# Shaping a nanobody against a DUF433 domain-containing protein

Target, a DUF433 domain-containing protein: MDWRERITVDPEVMGGRPCIRGMRFPVATLLQLLKHQTPEEILQEFPYLEREDLEAALDFAAYLAEGREMVL

Starting nanobody: QVQLQESGGGLVQAGGSLRLSCAASGNISSIDFAGWYRQAPGKEREFVAGIYFRTIYYADSVKGRFTISRDNAKNTVYLQMNSLKPEDTAVYYCAAQDVALAKAYWGQGTQVTVSS

Predicted structure:
């Protein structure tokens, strides 16, 4: 899965923070939820999210953790 | 702070209909999502129907039988429940979410009981 298909950076959305599919849902917020809830619990509570969004957020975080710059 | 007040629950026979209402008040400017969840005794709370911006979502178990709508002038969300089954018996909760903060506000719940 290519996280670039789901992670967006748009100056008009959340001031350019990385977000899920153009929604007002920052990647950072989704990552914080994953500290306390299972993917299944998150998808049940937030029905506008998809499993691929969770995977993309984690892939993006792993990409950044390797010291790589965003190429958007 | 956001306050939610549900109404419209009750007892109905299988095949019947009910309409739930959820009125929102308080500081609602940051709310992106509003919807309905339900919890039957001994089970986990589950999603029923919701609205994010202009997109409507339904749980598979209710699709085609339930219709969610909203009246922005009244800050109210409705759930029209048709063709009710005993399996729909639960406490129905209205929820509003500040999606950016993943923060949810909940109503007190309204009981829906469907008898055979």
């Amino acid at each position: 899965m290519d996280w670039r298909e789901r992670i967006t950076v748009d100056p008009e959305v959340m001031g350019g923070r990385p977000c899920i599919r153009g929604m007002r849902f920052p990647v950072a917020t989704l990552l914080q939820l994953l500290k306390h809830q299972t993917p299944e619990e998150i998808l049940q509570e937030f029905p506008y999210l998809e499993r691929e969004d969770l995977e993309a957020a984690l892939d993006f975080a792993a990409y950044l953790a390797e010291g790589r710059e965003m190429v958007l | 702070q956001v306050q939610l007040q549900e109404s419209g629950g009750g007892l109905v026979q299988a095949g019947g209909s009910l309409r739930l209402s959820c009125a929102a008040s308080g500081n609602i400017s940051s709310i992106d999502f509003a919807g309905w969840y339900r919890q039957a005794p001994g089970k986990e709370r589950e999603f029923v129907a919701g609205i994010y911006f202009r997109t409507i979502y339904y749980a598979d178990s209710v699709k085609g039988r339930f219709t969610i709508s909203r009246d922005n002038a009244k800050n109210t969300v409705y759930l029209q429940m048709n063709s009710l089954k005993p399996e729909d018996t639960a406490v129905y909760y209205c929820a509003a979410q500040d999606v950016a903060l993943a923060k949810a506000y909940w109503g007190q719940g309204t009981q829906v009981t469907v008898s055979s």

The target's site combines helix residues Thr29, Leu33, Gln44 and Glu45 with loop residues Met14, Met23, Arg24, Phe25, Pro26, Phe46, Pro47 and Tyr48. Numbering is sequential along each chain, not an antibody scheme.

All structures and effects here come from comparing computed models, not from measurements. Each step makes one or more swaps in the nanobody and is judged against the best design so far.

## The loops facing target Arg24 and Tyr48

Q: In CDR1, Asp32 forms a salt bridge with target Arg24, and in CDR2, Tyr57 rests against target Pro47 and Tyr48. What does Asp32Ser/Tyr57Gly do to predicted affinity?

A: It lowers it sharply, and the nanobody can no longer be placed reliably. A charge pair and an aromatic surface disappear together, so either could be responsible.

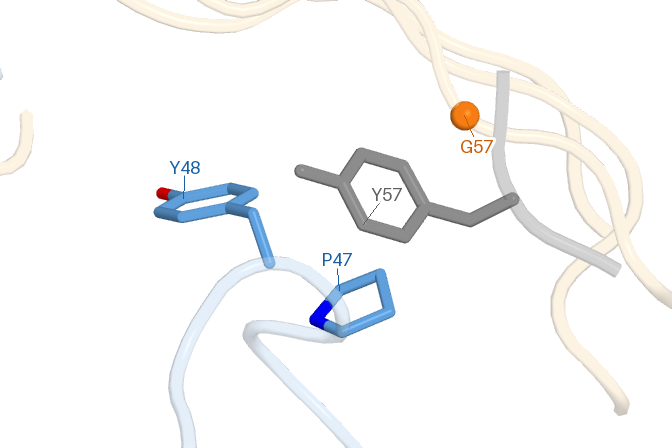
Tyr57Gly beside target Pro47 and Tyr48, with the old side chain gray, the new one orange and target residues blue. Throughout, dashed lines are the polar contacts of just the one model drawn; a bond that most other predictions lack is treated as absent in the text.

Q: Ala34 in CDR1 has no stable target contact, while Val99 in CDR3 lies against target Phe25 and Tyr48. Would Ala34Val/Val99Ala be worth keeping?

A: Yes, predicted binding improves, and both swaps carry forward. Ala99 reaches the same rings, Val34 stays off the target, and binder Ser30 gains a backbone hydrogen bond to target Arg24. The loops may settle differently, but neither swap can be credited alone.

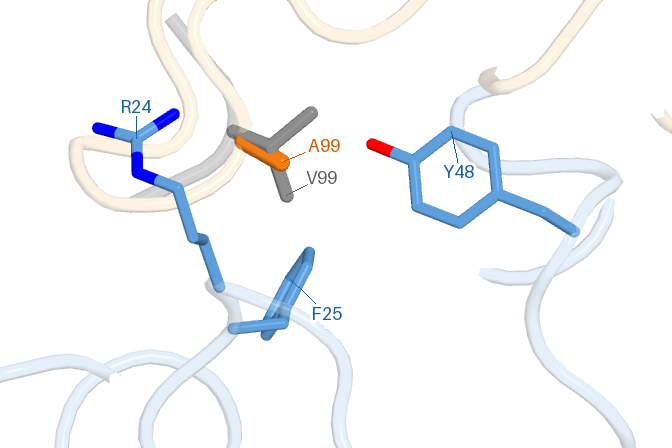
Val99Ala with target Arg24, Phe25 and Tyr48.

Q: Ala99 now touches target Phe25 and Tyr48. Is the predicted effect of Ala99Ser positive, negative or null?

A: Essentially null, so Ala99 stays. Serine keeps those contacts and hydrogen-bonds to the target's Arg24 backbone, but binder Ser30 loses its bond to that residue. The changes may cancel.

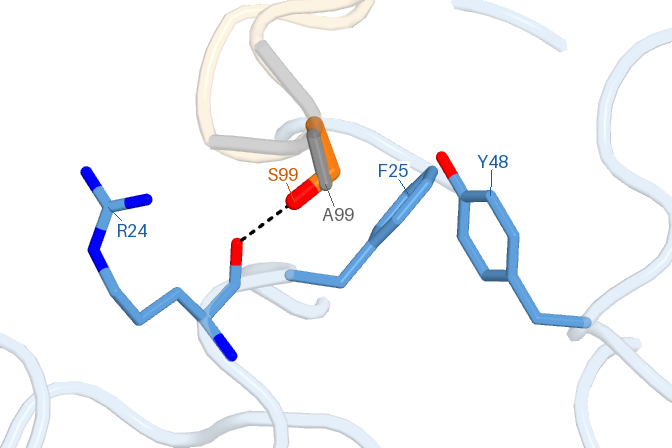
Ala99Ser with target Arg24, Phe25 and Tyr48.

Q: Asp32 still pairs with target Arg24. Would Asp32Tyr hurt binding?

A: Yes, it is predicted to hurt badly, leaving no dependable binding arrangement. Tyrosine is bulky and uncharged, which suggests that this spot needs a compact, negative partner for the arginine.

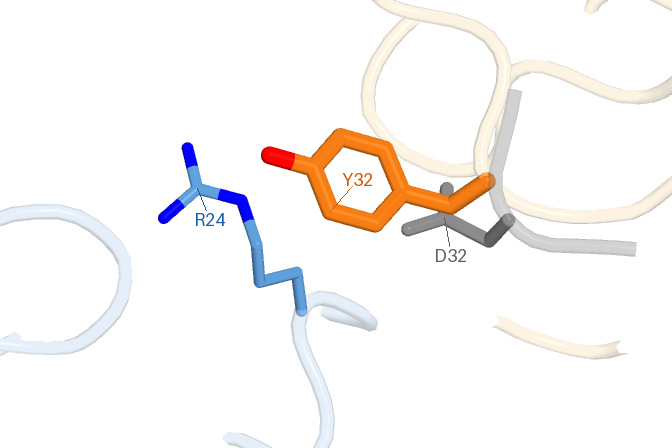
Asp32Tyr beside target Arg24.

Q: Tyr57 meets target Pro47 and Tyr48, and CDR3's Leu101 only grazes target Thr29. How does Tyr57Phe/Leu101His change predicted affinity?

A: It lowers it. Phe57 keeps its contacts, His101 has no lasting ones, and Ala99 gains a backbone hydrogen bond to target Thr29. However, binder Asp98 loses its salt bridge to target Arg24, and binder Ala102 leaves target Leu33. CDR3 may have shifted, though either swap could be the cause.

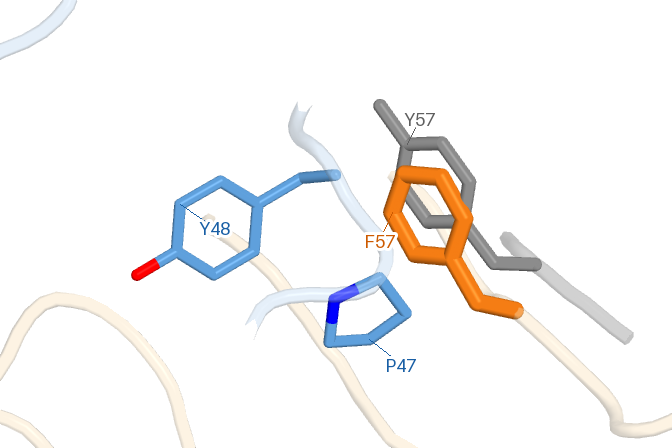
Tyr57Phe with target Pro47 and Tyr48.

Q: In CDR3, Ala99 touches target Phe25 and Tyr48, Leu101 brushes target Thr29, and Ala104 makes no consistent contact. Is Ala99Val/Leu101Arg/Ala104Thr worth adopting?

A: Yes, predicted binding improves greatly, and all three carry forward. Thr104 hydrogen-bonds to target Glu45, Val99 meets the same rings, and Arg101 still only brushes Thr29. Binder Ser30, Tyr52 and Tyr57 lose contact with target Arg24, Tyr48 and Pro47, respectively. A hydroxyl suits glutamate, making Thr104 a plausible contributor, but its share is not isolated.

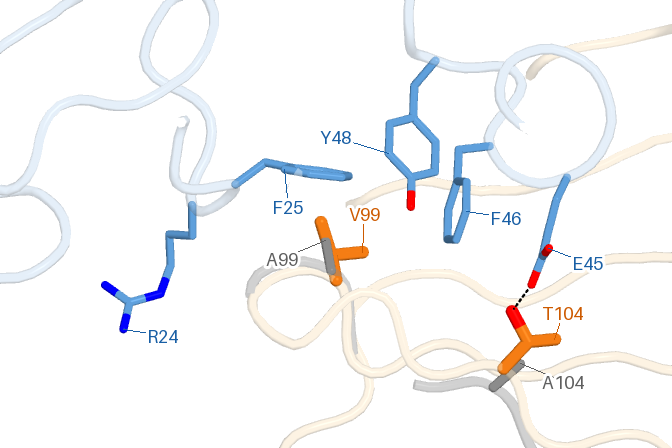
Ala99Val and Ala104Thr with target Arg24, Phe25, Glu45, Phe46 and Tyr48.

## CDR2 and the target's Pro47–Tyr48 patch

Q: Ile56 in CDR2 has no persistent target contact. Is the predicted effect of Ile56Leu positive, negative or null?

A: About null, and Ile56 stays. Leucine also remains off the target, so the similar hydrophobic side chain probably changes little.

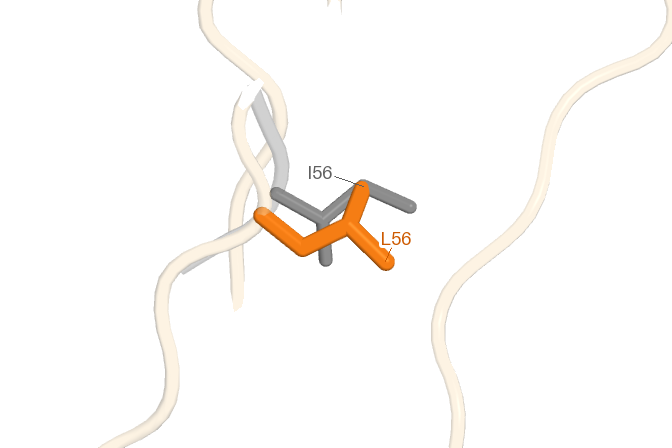
Ile56Leu, with no target residue near enough to draw.

Q: Phe33 in CDR1 sits against target Pro47 and Tyr48. Would Phe33Met hurt binding?

A: Yes, the predicted loss is large. Methionine touches both residues, and binder Tyr52 regains target Tyr48, so the contacts alone do not explain it. A flexible chain may fit proline and tyrosine less snugly than a broad, flat ring.

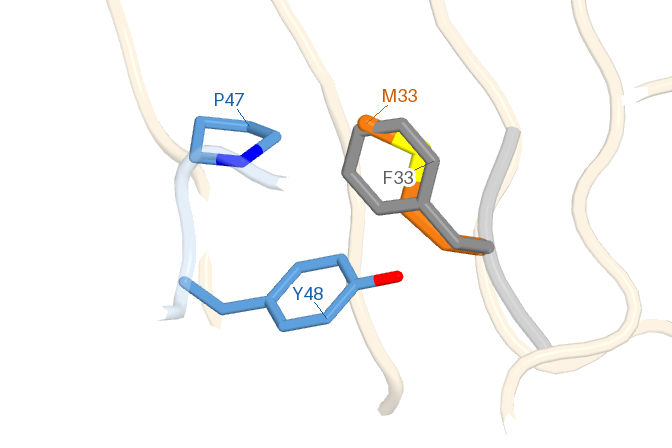
Phe33Met with target Pro47 and Tyr48.

Q: CDR2's Arg54 makes no stable target contact, while Thr104 hydrogen-bonds to target Glu45. What does Arg54Gly/Thr104Ala do to predicted affinity?

A: It cuts it steeply. Neither new residue holds the target. Binder Tyr52 regains target Tyr48, but binder Phe47 and Ala100 lose backbone hydrogen bonds to target Gln44 and Arg24, respectively, and Ala102 leaves target Phe46. Losing the threonine hydroxyl is a likely cause, although glycine could also loosen CDR2.

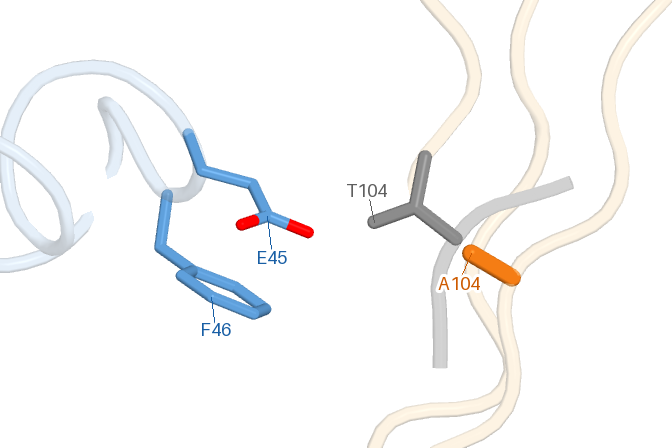
Thr104Ala with target Glu45 and Phe46.

Q: In CDR2, Tyr52 leans on target Met23 and Tyr57 on target Tyr48. Would Tyr52Asp/Tyr57Ser be worth keeping?

A: No, predicted binding declines heavily. Both positions lose their hold on the target. Short polar side chains probably cannot cover these largely nonpolar surfaces, though the swaps are not tested separately.

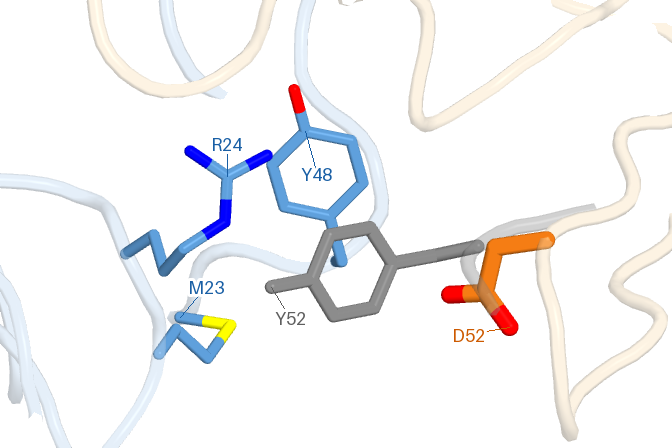
Tyr52Asp with target Met23, Arg24 and Tyr48.

Q: Arg54 has no regular partner on the target. Is Arg54Thr predicted to be positive, negative or null?

A: Roughly null, so Arg54 stays. Threonine finds no partner either. The arginine seems dispensable, which points toward Thr104Ala in the earlier pair without clearing the glycine.

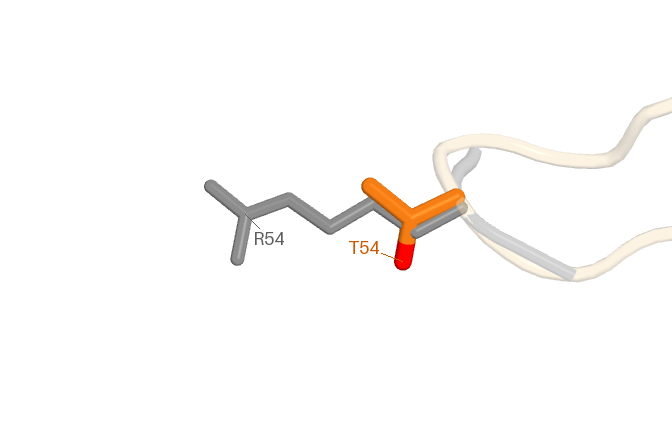
Arg54Thr, with no target residue within drawing range.

Q: Phe33 contacts target Pro47 and Tyr48. Would Phe33Tyr hurt binding?

A: No, little effect is predicted, and Phe33 stays. Tyrosine keeps both contacts, while binder Tyr52 and Tyr57 regain target Tyr48 and Pro47, respectively. The shared six-membered ring likely preserves the fit.

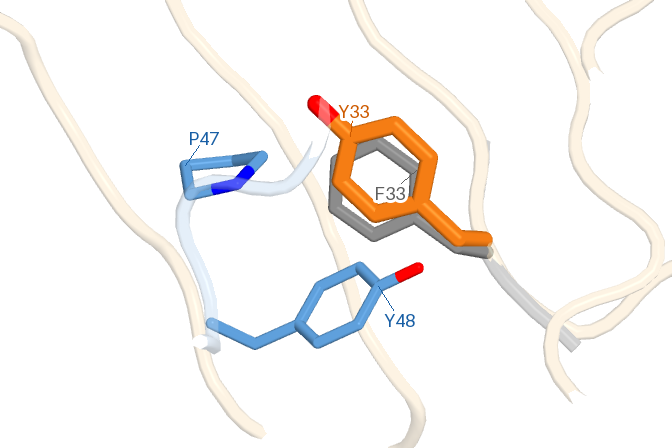
Phe33Tyr with target Pro47 and Tyr48.

Q: Phe33 meets target Pro47 and Tyr48, Tyr57 meets target Tyr48, and Ala102 nestles against target Leu33 and Phe46. How does Phe33Met/Tyr57Arg/Ala102Gly affect predicted affinity?

A: It lowers it greatly. Met33, Arg57 and binder Tyr52 touch target Tyr48, but Met33 misses Pro47, and Gly102 only skims target Thr29, Leu33 and Phe46. Binder Phe47 and Ala100 lose their backbone bonds to target Gln44 and Arg24. Phe33Met is costly alone, so the other swaps' shares are unclear.

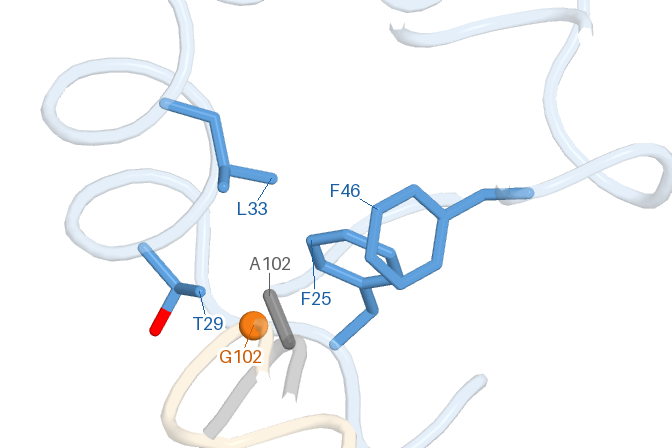
Ala102Gly with target Phe25, Thr29, Leu33 and Phe46.

Q: With Phe33 still against target Pro47 and Tyr48, is Phe33His worth adopting?

A: No, predicted binding falls sharply. Histidine keeps both contacts and binder Tyr52 regains target Tyr48, so the contacts again offer no explanation. Its smaller, more polar ring probably suits this patch less well than phenylalanine or tyrosine.

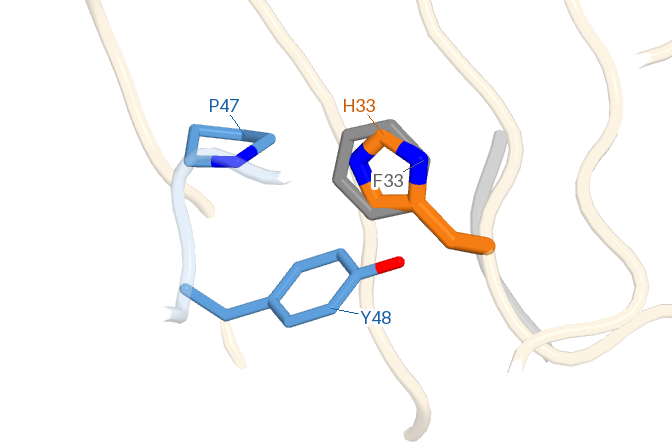
Phe33His with target Pro47 and Tyr48.

## CDR3 and the target's aromatic residues

Q: Gln97 hydrogen-bonds to target Tyr48 and the Glu45 backbone and touches target Phe46, while Ala102 contacts target Leu33 and Phe46. Is the predicted effect of Gln97Asp/Ala102Thr positive, negative or null?

A: Strongly negative, with no trustworthy placement of the nanobody. Aspartate is shorter, lacks glutamine's hydrogen-bond donor and brings negative charge near Glu45. Threonine may also crowd its spot, and either could be to blame.

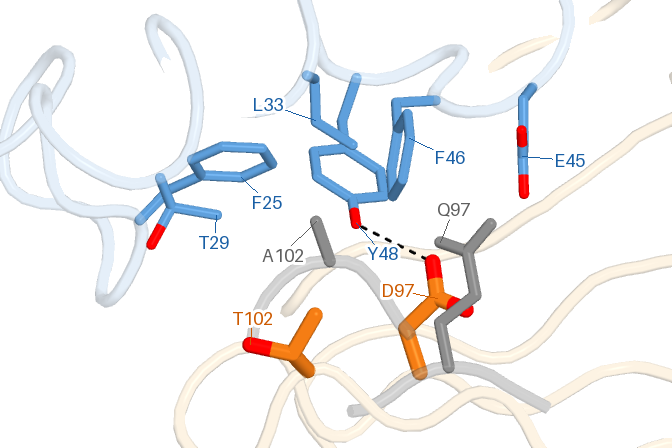
Gln97Asp and Ala102Thr with target Phe25, Thr29, Leu33, Glu45, Phe46 and Tyr48.

Q: Phe33 touches target Pro47 and Tyr48, Tyr52 touches target Met23, and Val99 touches target Phe25 and Tyr48. Would Phe33Leu/Tyr52Leu/Val99Arg hurt binding?

A: Yes, it is predicted to hurt severely, and the modelled complex becomes uncertain. Aromatic rings are lost while a long positive side chain arrives near target Arg24. Any of these could disrupt the fit.

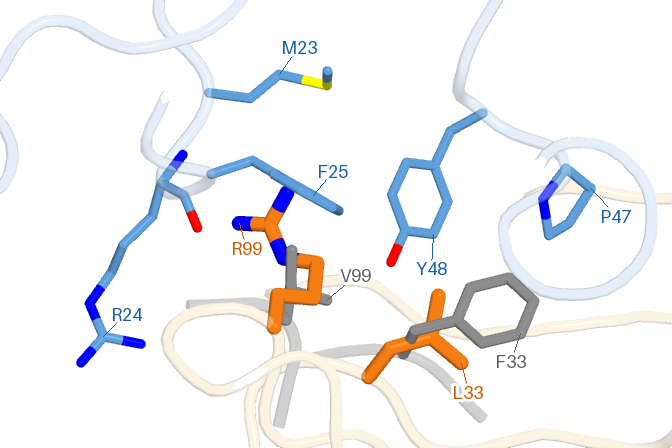
Val99Arg and Phe33Leu with target Met23, Arg24, Phe25, Pro47 and Tyr48.

Q: Val99 meets target Phe25 and Tyr48, and Ala102 meets target Leu33 and Phe46. Ala100 touches target Met14 and makes backbone hydrogen bonds to target Arg24 and Thr29. What does Val99Leu/Ala100Trp/Ala102Pro do to predicted affinity?

A: It lowers it steeply. Leu99 adds target Phe46 and a backbone bond to Thr29, Trp100 reaches target Arg17 and Pro26, and Pro102 trades target Phe46 for Thr29. Binder Tyr52 also bonds to the target's Arg24 backbone. Yet position 100 loses its own bond there, and binder Phe47 loses its bond to target Gln44. Together, the bulkier residues may push the loop out of position.

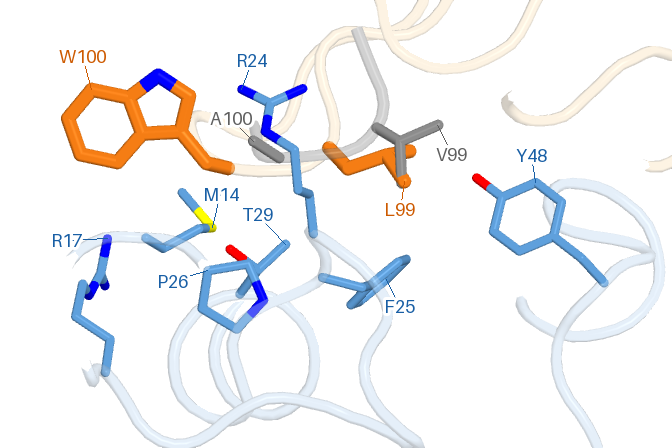
Val99Leu and Ala100Trp with target Met14, Arg17, Arg24, Phe25, Pro26, Thr29 and Tyr48.

Q: Val99 lies against target Phe25 and Tyr48. Would Val99Thr be worth keeping?

A: Yes, predicted binding improves, and the swap is kept. Thr99 gives up Phe25 but retains Tyr48, and both it and binder Tyr52 hydrogen-bond to the target's Arg24 backbone. Serine made a similar bond without gain in an earlier design, so threonine may succeed by combining a hydroxyl with valine's branched shape.

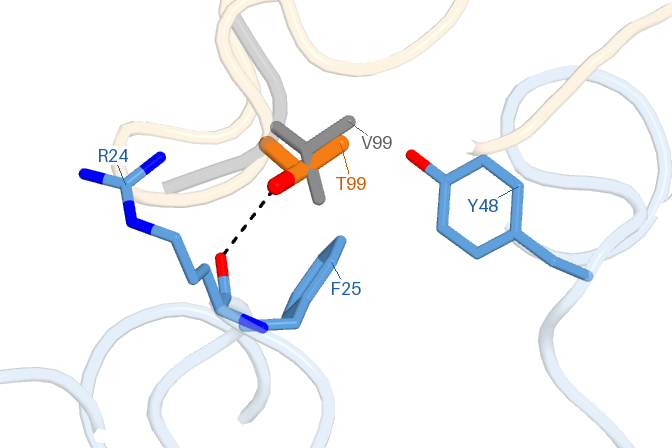
Val99Thr with target Arg24, Phe25 and Tyr48.

## The whole interface

The best design overall differs from the start by Ala34Val/Val99Thr/Leu101Arg/Ala104Thr. Its interface is modelled with confidence, and its predicted binding is far better.

Final nanobody: QVQLQESGGGLVQAGGSLRLSCAASGNISSIDFVGWYRQAPGKEREFVAGIYFRTIYYADSVKGRFTISRDNAKNTVYLQMNSLKPEDTAVYYCAAQDTARAKTYWGQGTQVTVSS

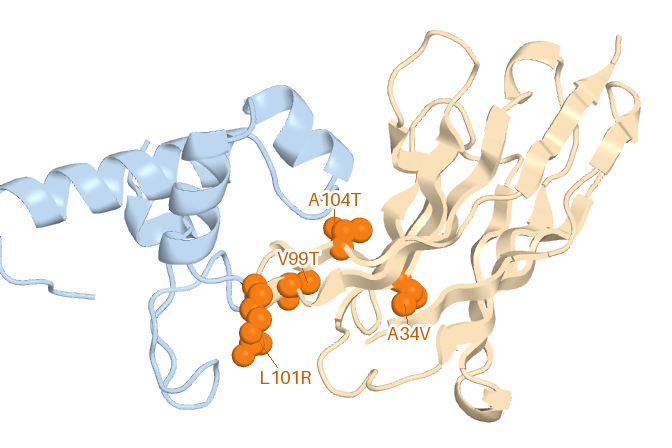
The final complex, with the target pale blue, the binder pale orange and side chains that differ from the start as orange spheres.

Around target Arg24, the predictions favor binder Asp32 for the salt bridge and Thr99 for a backbone-directed hydrogen bond. At target Pro47 and Tyr48, they favor phenylalanine or tyrosine at binder position 33, with Tyr57 alongside and Tyr52 covering target Met23.

Target Glu45 appears to want neutral hydrogen-bond donors: binder Gln97 and framework Tyr37 for its backbone, plus Thr104. Framework Phe47 adds contact with target Gln44 and Pro47. Small alanines at binder positions 100 and 102 appear to suit target Met14, Leu33 and Phe46, while positions 54 and 56 tolerate threonine and leucine without gain.

The predictions argue against tyrosine at binder position 32 and methionine or histidine at 33. Less certainly, since these swaps come in groups, they discourage stripping the CDR2 tyrosines, removing the hydroxyl at 104, or putting acid at 97 or bulk at 99, 100 and 102.